# Designing a minibinder for a dioxygenase beta subunit

The target is the beta subunit of an aromatic-ring-hydroxylating dioxygenase from Pseudomonadota.

Target sequence: MPDPIATSITTDLLHAECRCLDDRDWGAWLELYTPDAVYWVPSWRDEYAQTSDPDTEISQIHHDSRRGLEERVMRLQSGKSVTAMPLPRTTHFVSNIEASFESADAITARANWMVLVYNPRTEKQHSNFGRYELGLLKSGSGWRFARKTIRLQNDRVPALIDFYTL

Starting binder sequence: MRIYEAEGYSEVKVQLYKNYFLVAVKKKGSSSYWTIRADDVDENISEEELEELVKKLIRENDLSKDKNLKLRRIR

Folding the sequences together gives this model.
Amino acid sequence: MPDPIATSITTDLLHAECRCLDDRDWGAWLELYTPDAVYWVPSWRDEYAQTSDPDTEISQIHHDSRRGLEERVMRLQSGKSVTAMPLPRTTHFVSNIEASFESADAITARANWMVLVYNPRTEKQHSNFGRYELGLLKSGSGWRFARKTIRLQNDRVPALIDFYTL
Amino acid sequence: MRIYEAEGYSEVKVQLYKNYFLVAVKKKGSSSYWTIRADDVDENISEEELEELVKKLIRENDLSKDKNLKLRRIR
């Protein structure tokens, strides 16, 4: 059963994430995650099922700590990829957020999400959408993501997808 | 799942699914995988064709500057 306080906490964190991603505030975005956060984007195995074991099946993205997200940000900021092509423009939306406390310092949650993505060089638009499955921990100065699973409902994606379009 | 050896990489893995495949690469010294998706690939693709496609994908996505990238399947 959803808890109003846990839901409010989760909503605030998700709104902060959407703002950081859409504003390209990568440092602030990383601080929304705990150092040991698990970030997982499963693949679709076929038209029926997503992959379920990141150890034996290849995911779109899987990191077992924030270090992997830090590496993605560093690659993005390396200058070569960024200076060769403008980043796509994004607007993230989240809704249908439901959360409950697992303990005083731990929340489990789910939400619907969608991002509209516009590539200014090709002038093409696409969307990614689906479900977030979340674990939050009370850590440091507030609540952070300790686990984020991003289940894409659109199984045809660009050859490379990355955190700023998810 | 197929596993390849390539200079500069600690892991190169390829997973064929019915309508597409994924290439997961981990550069030496990196703590994370980078995954490239290729759509509309026949699951019965020959090993030679798959290797050339994988090399192409790695080059096209700026994951290697080595124009002579060599892959050797080890599993």

Every structure and binding change here is a computational prediction, with nothing measured.

## 1. Tyr20Arg + Arg37Ser

The binder's strand residue Tyr20 touches target Trp44, while its Arg37 meets target Asp155, Val157 and Ala159. What follows from swapping both?

The design is predicted to bind much more tightly, and both swaps stay. Arg20 takes over the hydrogen bond to Asp155's backbone. Ser37 keeps the backbone pairing with Ala159 and bonds to target Gln60. Positive charge may be better placed at 20, though neither swap is tested alone.

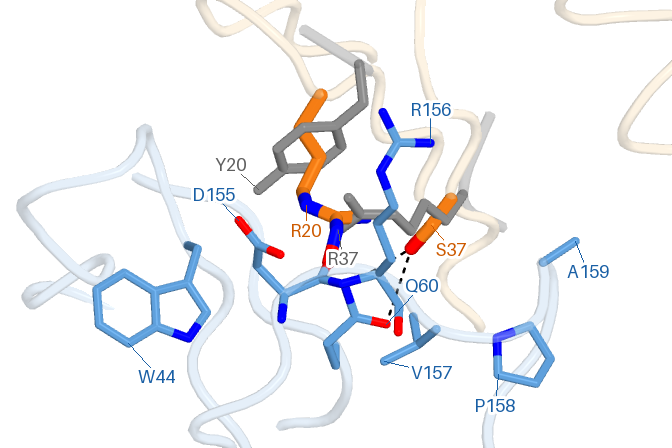
Tyr20Arg and Arg37Ser near target Trp44, Gln60 and Asp155, with old side chains gray, new ones orange and target residues blue. Throughout, dashed lines are the polar contacts of just the one model drawn; only those that persist from model to model count as bonds in the text.

## 2. Tyr33Arg + Asn61Lys

Binder Tyr33, in a strand, and Asn61, in the helix, bond through their backbones to target Arg72 and Arg75. How do positive side chains fare here?

Predicted binding is far weaker. Arg33 trades Arg72 for target Pro54, Asp55 and His62, while Lys61 keeps its bond. Binder Gln15 and Tyr17 lose packing, so the new salt bridge to Asp55 may cost fit elsewhere.

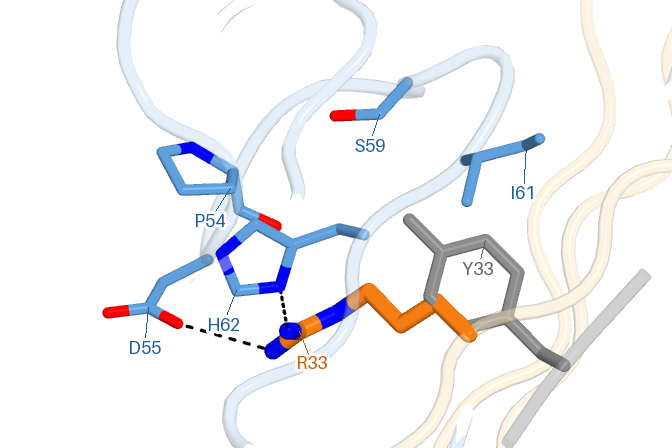
Tyr33Arg beside target Pro54, Asp55 and His62.

## 3. Met1Tyr + Tyr17Asn + Ala24Leu + Asp62Glu

On the target, Met1 touches Glu57 and Ile58, Tyr17 touches Arg45 and Thr51, Ala24 meets Ile58, and Asp62's backbone bonds to Arg75. What happens when all four change?

The design is far less likely to bind, by the model, which cannot place it reliably. Crowding around Ile58 or losing Tyr17's ring could be responsible.

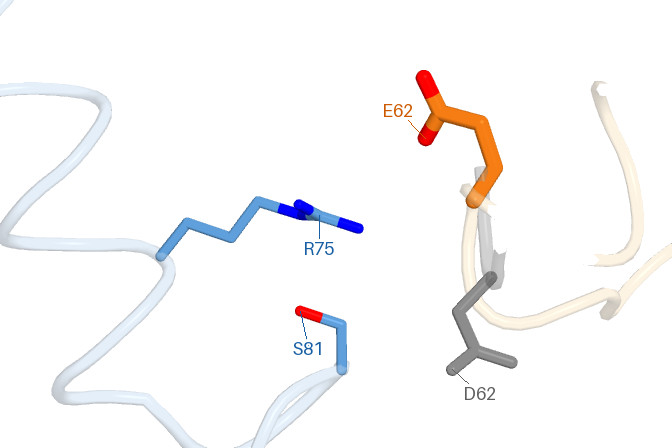
Asp62Glu near target Arg75 and Ser81, laid onto the earlier design's pose.

## 4. Lys13Arg + Arg20Glu + Asp39Glu + Leu63Phe

Binder Arg20 bonds to target Asp155 and binder Asp39 pairs with target Arg156, while Lys13 and Leu63 graze the target's Ile58 and Arg75. Where does this combination lead?

It is predicted to be strongly deleterious. The binder shifts, with Arg13 reaching the target's 54–57 loop, Glu39 losing the salt bridge and Phe63 finding no steady partner. Glu20 scarcely makes contact, plausibly repelled by Asp155.

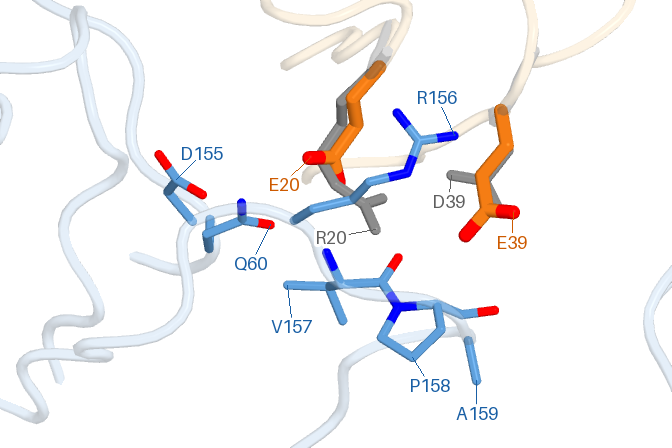
Arg20Glu and Asp39Glu near target Asp155 and Arg156, with the old binder laid onto the new pose.

## 5. Tyr17Asp + Tyr33Trp + Ser37Leu

Tyr17 rests on target Arg45 and Thr51, Tyr33 bonds to target Arg72, and Ser37 to target Gln60 and Ala159. What do an acid and two larger side chains do?

Predicted binding weakens greatly, and no trustworthy pose emerges. Leucine cannot make serine's side-chain hydrogen bond, but any of these swaps could contribute.

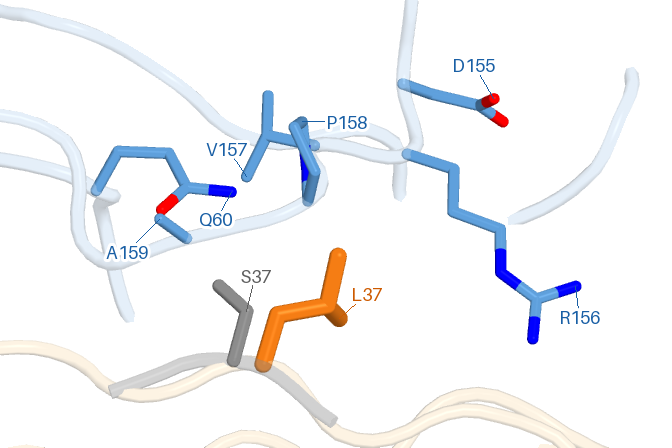
Ser37Leu near target Gln60 and Ala159.

## 6. Arg20Met + Tyr33Leu

Binder Arg20 holds target Asp155, and Tyr33's backbone holds target Arg72. How do hydrophobic replacements compare?

The model makes binding much less likely. Leu33 keeps its bond and adds packing on target Ser59, Ile61 and His62, but Met20 leaves Asp155 for Arg156. The added packing apparently cannot offset lost polar contacts.

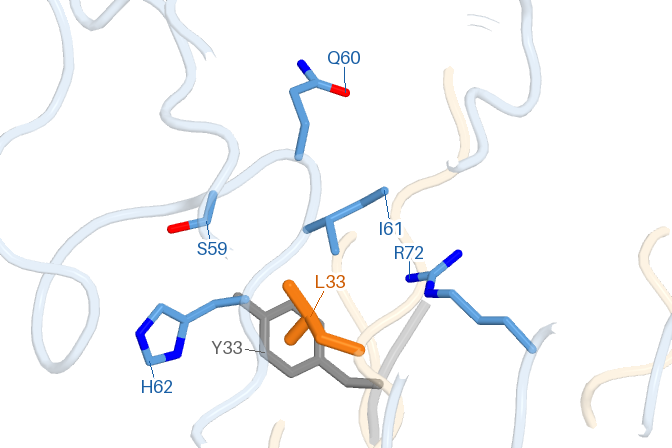
Tyr33Leu among target Ser59, Ile61, His62 and Arg72.

## 7. Trp34Tyr + Asp62Gly + Leu63Phe

The binder's strand residue Trp34 lies against target Arg72, Arg75 and Leu160. In a binder loop, Asp62's backbone bonds to Arg75 and Leu63 brushes it. What comes of rearranging this patch?

The change is predicted to be beneficial and is carried forward. Tyr34 retains both arginines, Gly62 makes little contact, and Phe63 covers Arg75 and Leu160. Aromatic faces suit arginine, and glycine may help the loop position Phe63.

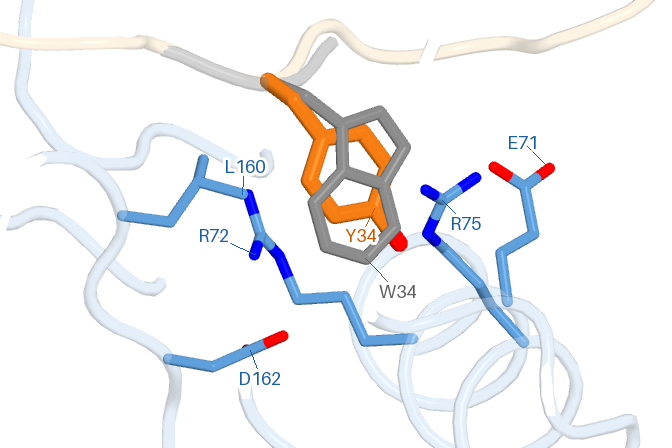
Trp34Tyr beside target Arg72, Arg75 and Leu160.

## 8. Arg20Leu + Tyr34Pro

Binder Arg20 now forms a salt bridge with target Asp155, while Tyr34 rests on target Arg72 and Arg75. What if leucine and proline replace them?

The design is predicted to bind far more weakly, with no dependable pose. Charge and ring disappear together, and proline, lacking a backbone NH, may disrupt the strand.

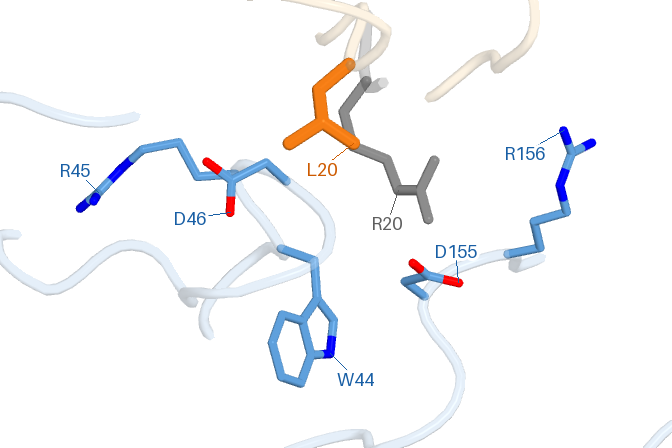
Arg20Leu near target Asp46 and Asp155, laid onto the earlier design's pose.

## 9. Tyr34Asn + Phe63Leu

Both binder rings touch target Arg75, with Tyr34 also on Arg72 and Phe63 on Leu160. How do smaller side chains perform?

They are predicted to be strongly deleterious. Asn34 only skims the patch, and Leu63 moves to target Val82. Leaving the arginines uncovered is the likely cost.

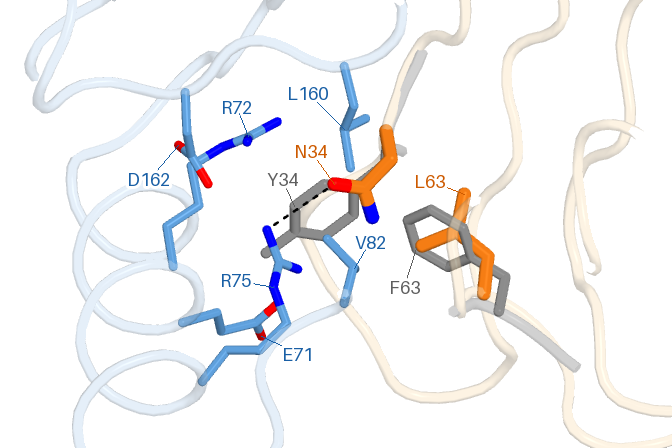
Tyr34Asn and Phe63Leu around target Arg72, Arg75, Val82 and Leu160.

## 10. Ser31Ala + Ser32Ala + Asn61Phe

Both binder serines hydrogen-bond to target Glu71, while Asn61 grazes target Arg75, Ala159 and Leu160. What does a less polar surface bring?

The predicted effect is neutral, so the best design so far stands. The alanines bond to Glu71 through their backbones, and Phe61 packs on target Thr83, Ala159 and Leu160. New packing may balance the lost hydroxyl bonds.

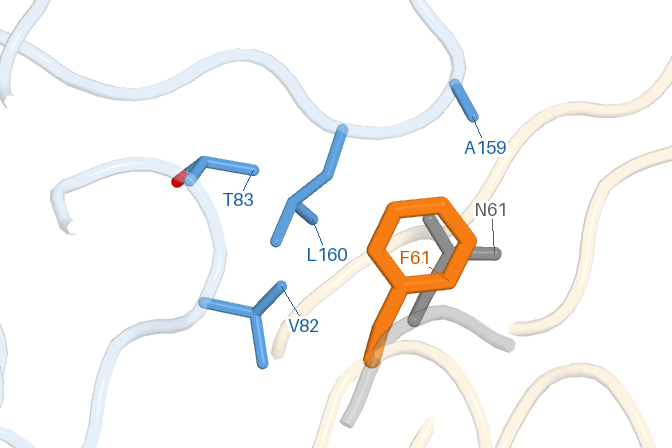
Asn61Phe near target Thr83, Ala159 and Leu160.

## 11. Asn19Asp + Ser31Ala + Tyr33Ser + Asn61Phe

The binder's loop residue Asn19 has no steady partner. Ser31 bonds to target Glu71, Tyr33 to target Ser59 and Arg72, and Asn61 skims target Ala159 and Leu160. How does this set fare?

It is predicted to bind more tightly, and all four swaps stay. Asp19 forms a salt bridge with target Arg156, Ser33 keeps the Arg72 bond, Ala31 packs on target Arg67, and Phe61 covers Ala159 and Leu160. The last two swaps also appeared in neutral design 10, so Asp19 or Ser33 may matter more.

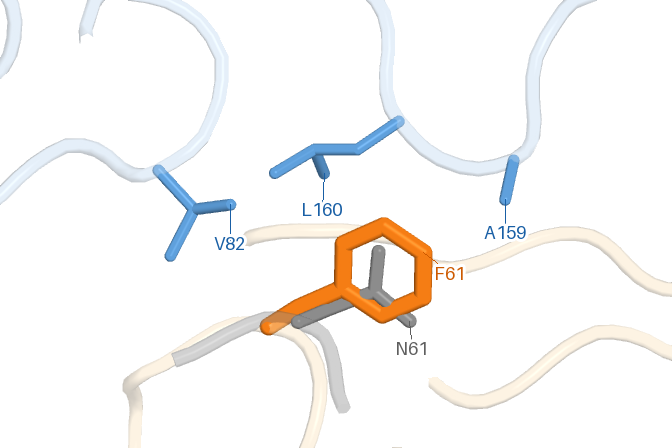
Asn61Phe beside target Val82, Ala159 and Leu160.

## 12. Asp19Asn + Arg20Tyr

Binder Asp19 pairs with target Arg156, and Arg20 with target Asp155 while also touching Arg45, Asp46 and Arg156. What does restoring the starting residues do?

Binding becomes less likely, by the model. Asn19 hardly reaches Arg156, and Tyr20 returns to target Trp44. Both salt bridges vanish, suggesting that complementary charges help here.

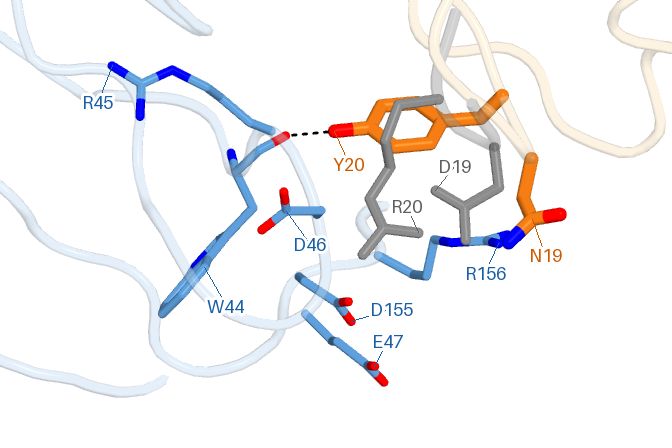
Asp19Asn and Arg20Tyr near target Trp44, Asp155 and Arg156.

## 13. Ser32Ala + Ser64Thr

Binder Ser32 bonds to target Glu71 through its backbone, while Ser64 has no lasting contact. Do these side chains matter?

Predicted binding is about the same, and neither swap is kept. Ala32 retains the bond and touches target Gly68, while Thr64 stays uninvolved. The hydroxyl at 32 seems dispensable.

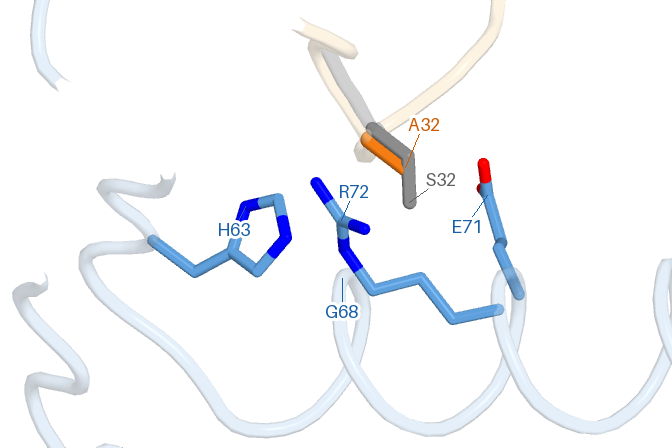
Ser32Ala beside target Gly68 and Glu71.

## 14. Tyr17His + Leu22Thr + Tyr34His

These binder strand residues pack on the target: Tyr17 on Arg45, Leu22 on Ile58, and Tyr34 on Arg72 and Arg75. What do smaller polar residues offer?

The design is predicted to bind much more weakly. Thr22 still meets Ile58, but His17 only brushes Arg45 and His34 loses Arg75. Histidine's smaller ring probably covers arginine less well.

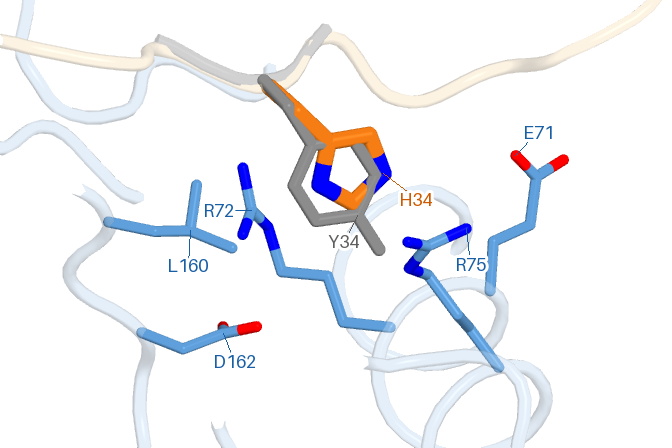
Tyr34His beside target Arg72 and Arg75.

## 15. Ser32Ala + Asp39Tyr

Ser32's backbone bonds to target Glu71, and the binder's strand residue Asp39 pairs with target Arg156. What happens when a ring replaces that charge, alongside alanine at 32?

The pair is predicted to be beneficial and joins the best design so far. Ala32 keeps its bond. Tyr39 packs on Arg156 and bonds to target Val157's backbone, while binder Asp40 regains a salt bridge to Arg156. Neutral design 13 also carried Ala32, which points toward Tyr39 without isolating it.

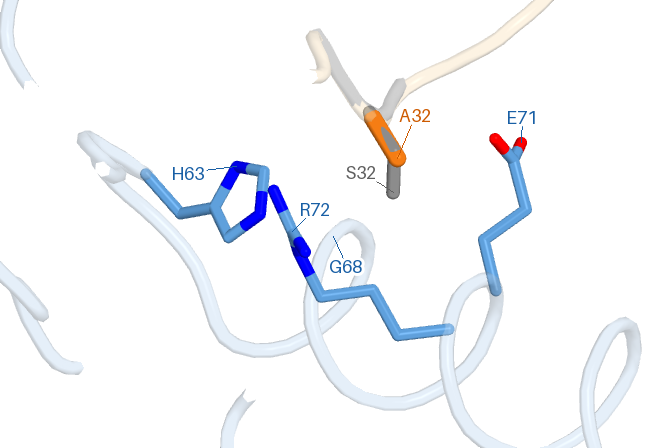
Ser32Ala near target Gly68, Glu71 and Arg72.

## 16. Arg20Leu + Ser30Asn

Arg20 pairs with target Asp155 but sits near the like-charged Arg156, and the binder's loop residue Ser30 bonds to target Glu71. How does this exchange balance out?

Predicted binding weakens. Leu20 merely grazes target Trp44 and Arg45, Asn30 touches Glu71 without hydrogen bonding, and binder Asp19 loses its salt bridge. These losses apparently outweigh any relief from repulsion.

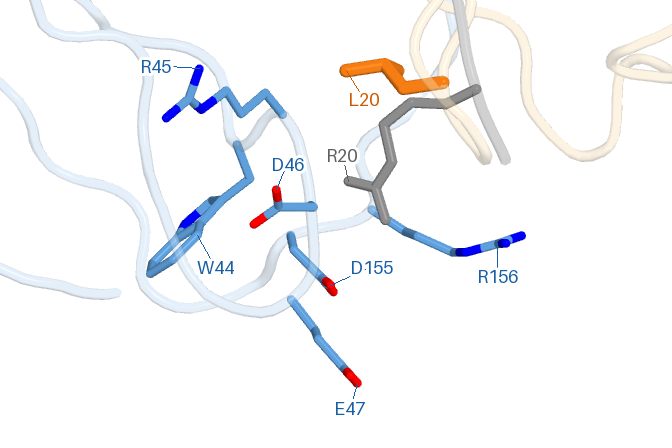
Arg20Leu near target Trp44, Arg45 and Asp155.

## 17. Ala31Glu + Ala32Val

Both binder alanines bond to target Glu71 through their backbones, and Ala31 touches target Arg67. What does extra bulk do?

It is predicted to be neutral and is not adopted. Both backbone bonds persist, and Val32 packs on target His63, Gly68, Glu71 and Arg72. Binder Tyr34 slips off its arginines, perhaps cancelling that gain.

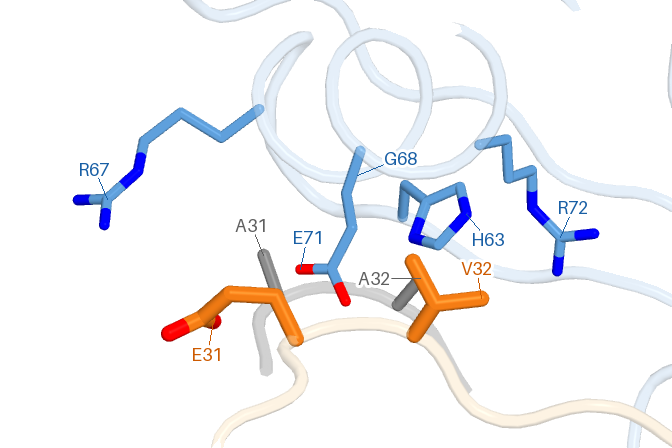
Ala31Glu and Ala32Val near target Arg67, Gly68 and Glu71.

## 18. Gln15Thr + Glu60Asp

Binder Gln15 packs on target Ile58, while the binder's helix residue Glu60 has no steady partner. What does shortening them do?

The model finds binding about equally likely, so neither swap stays. Thr15 just reaches Ile58 and Asp60 grazes target Val82. Other binder residues around Ile58 may make Gln15 dispensable.

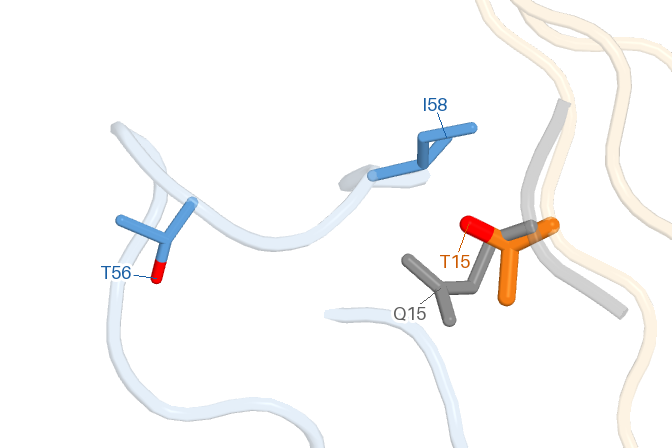
Gln15Thr beside target Thr56 and Ile58.

## What this target wants from a binder

Design 15 is the best overall, with a confidently modelled interface and much tighter predicted binding than the start.

Final binder sequence: MRIYEAEGYSEVKVQLYKDRFLVAVKKKGSAASYTISAYDVDENISEEELEELVKKLIREFGFSKDKNLKLRRIR

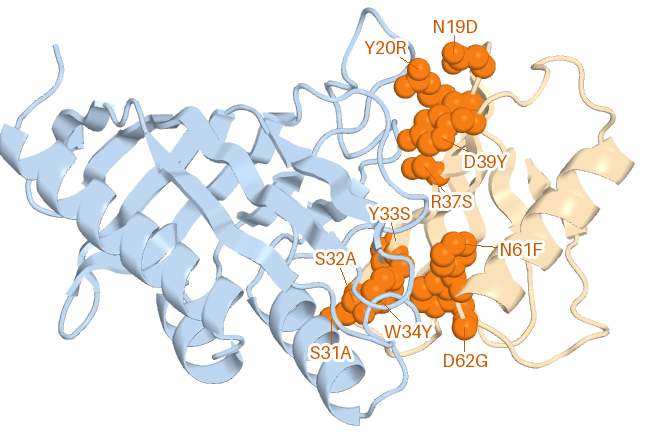
The final complex, with the target pale blue, the binder pale orange and side chains that differ from the start as orange spheres.

The predictions favor a binder strand, residues 32–39, that lays backbone hydrogen bonds along target Glu71, Arg72 and Ala159. Small polar residues at 35 and 37 bond to target Gln60, and Ser30 bonds to Glu71. Positions 31 and 32 tolerate several side chains, while serine suffices at 33.

They also favor aromatic rings against target arginines: binder Tyr17 on Arg45, Tyr34 on Arg72 and Arg75, Phe63 on Arg75, and Tyr39 on Arg156. Binder Met1, Leu22 and Ala24 cover target Ile58, and Phe61 covers Leu160. Charges should be complementary, with binder Arg20 facing target Asp155 and binder Asp19 and Asp40 facing target Arg156.

The predictions discourage replacing Arg20, shrinking the rings at 17 and 34, or putting arginine, leucine or tryptophan at 33. Since every design combines swaps, these preferences remain inferences from recurring patterns.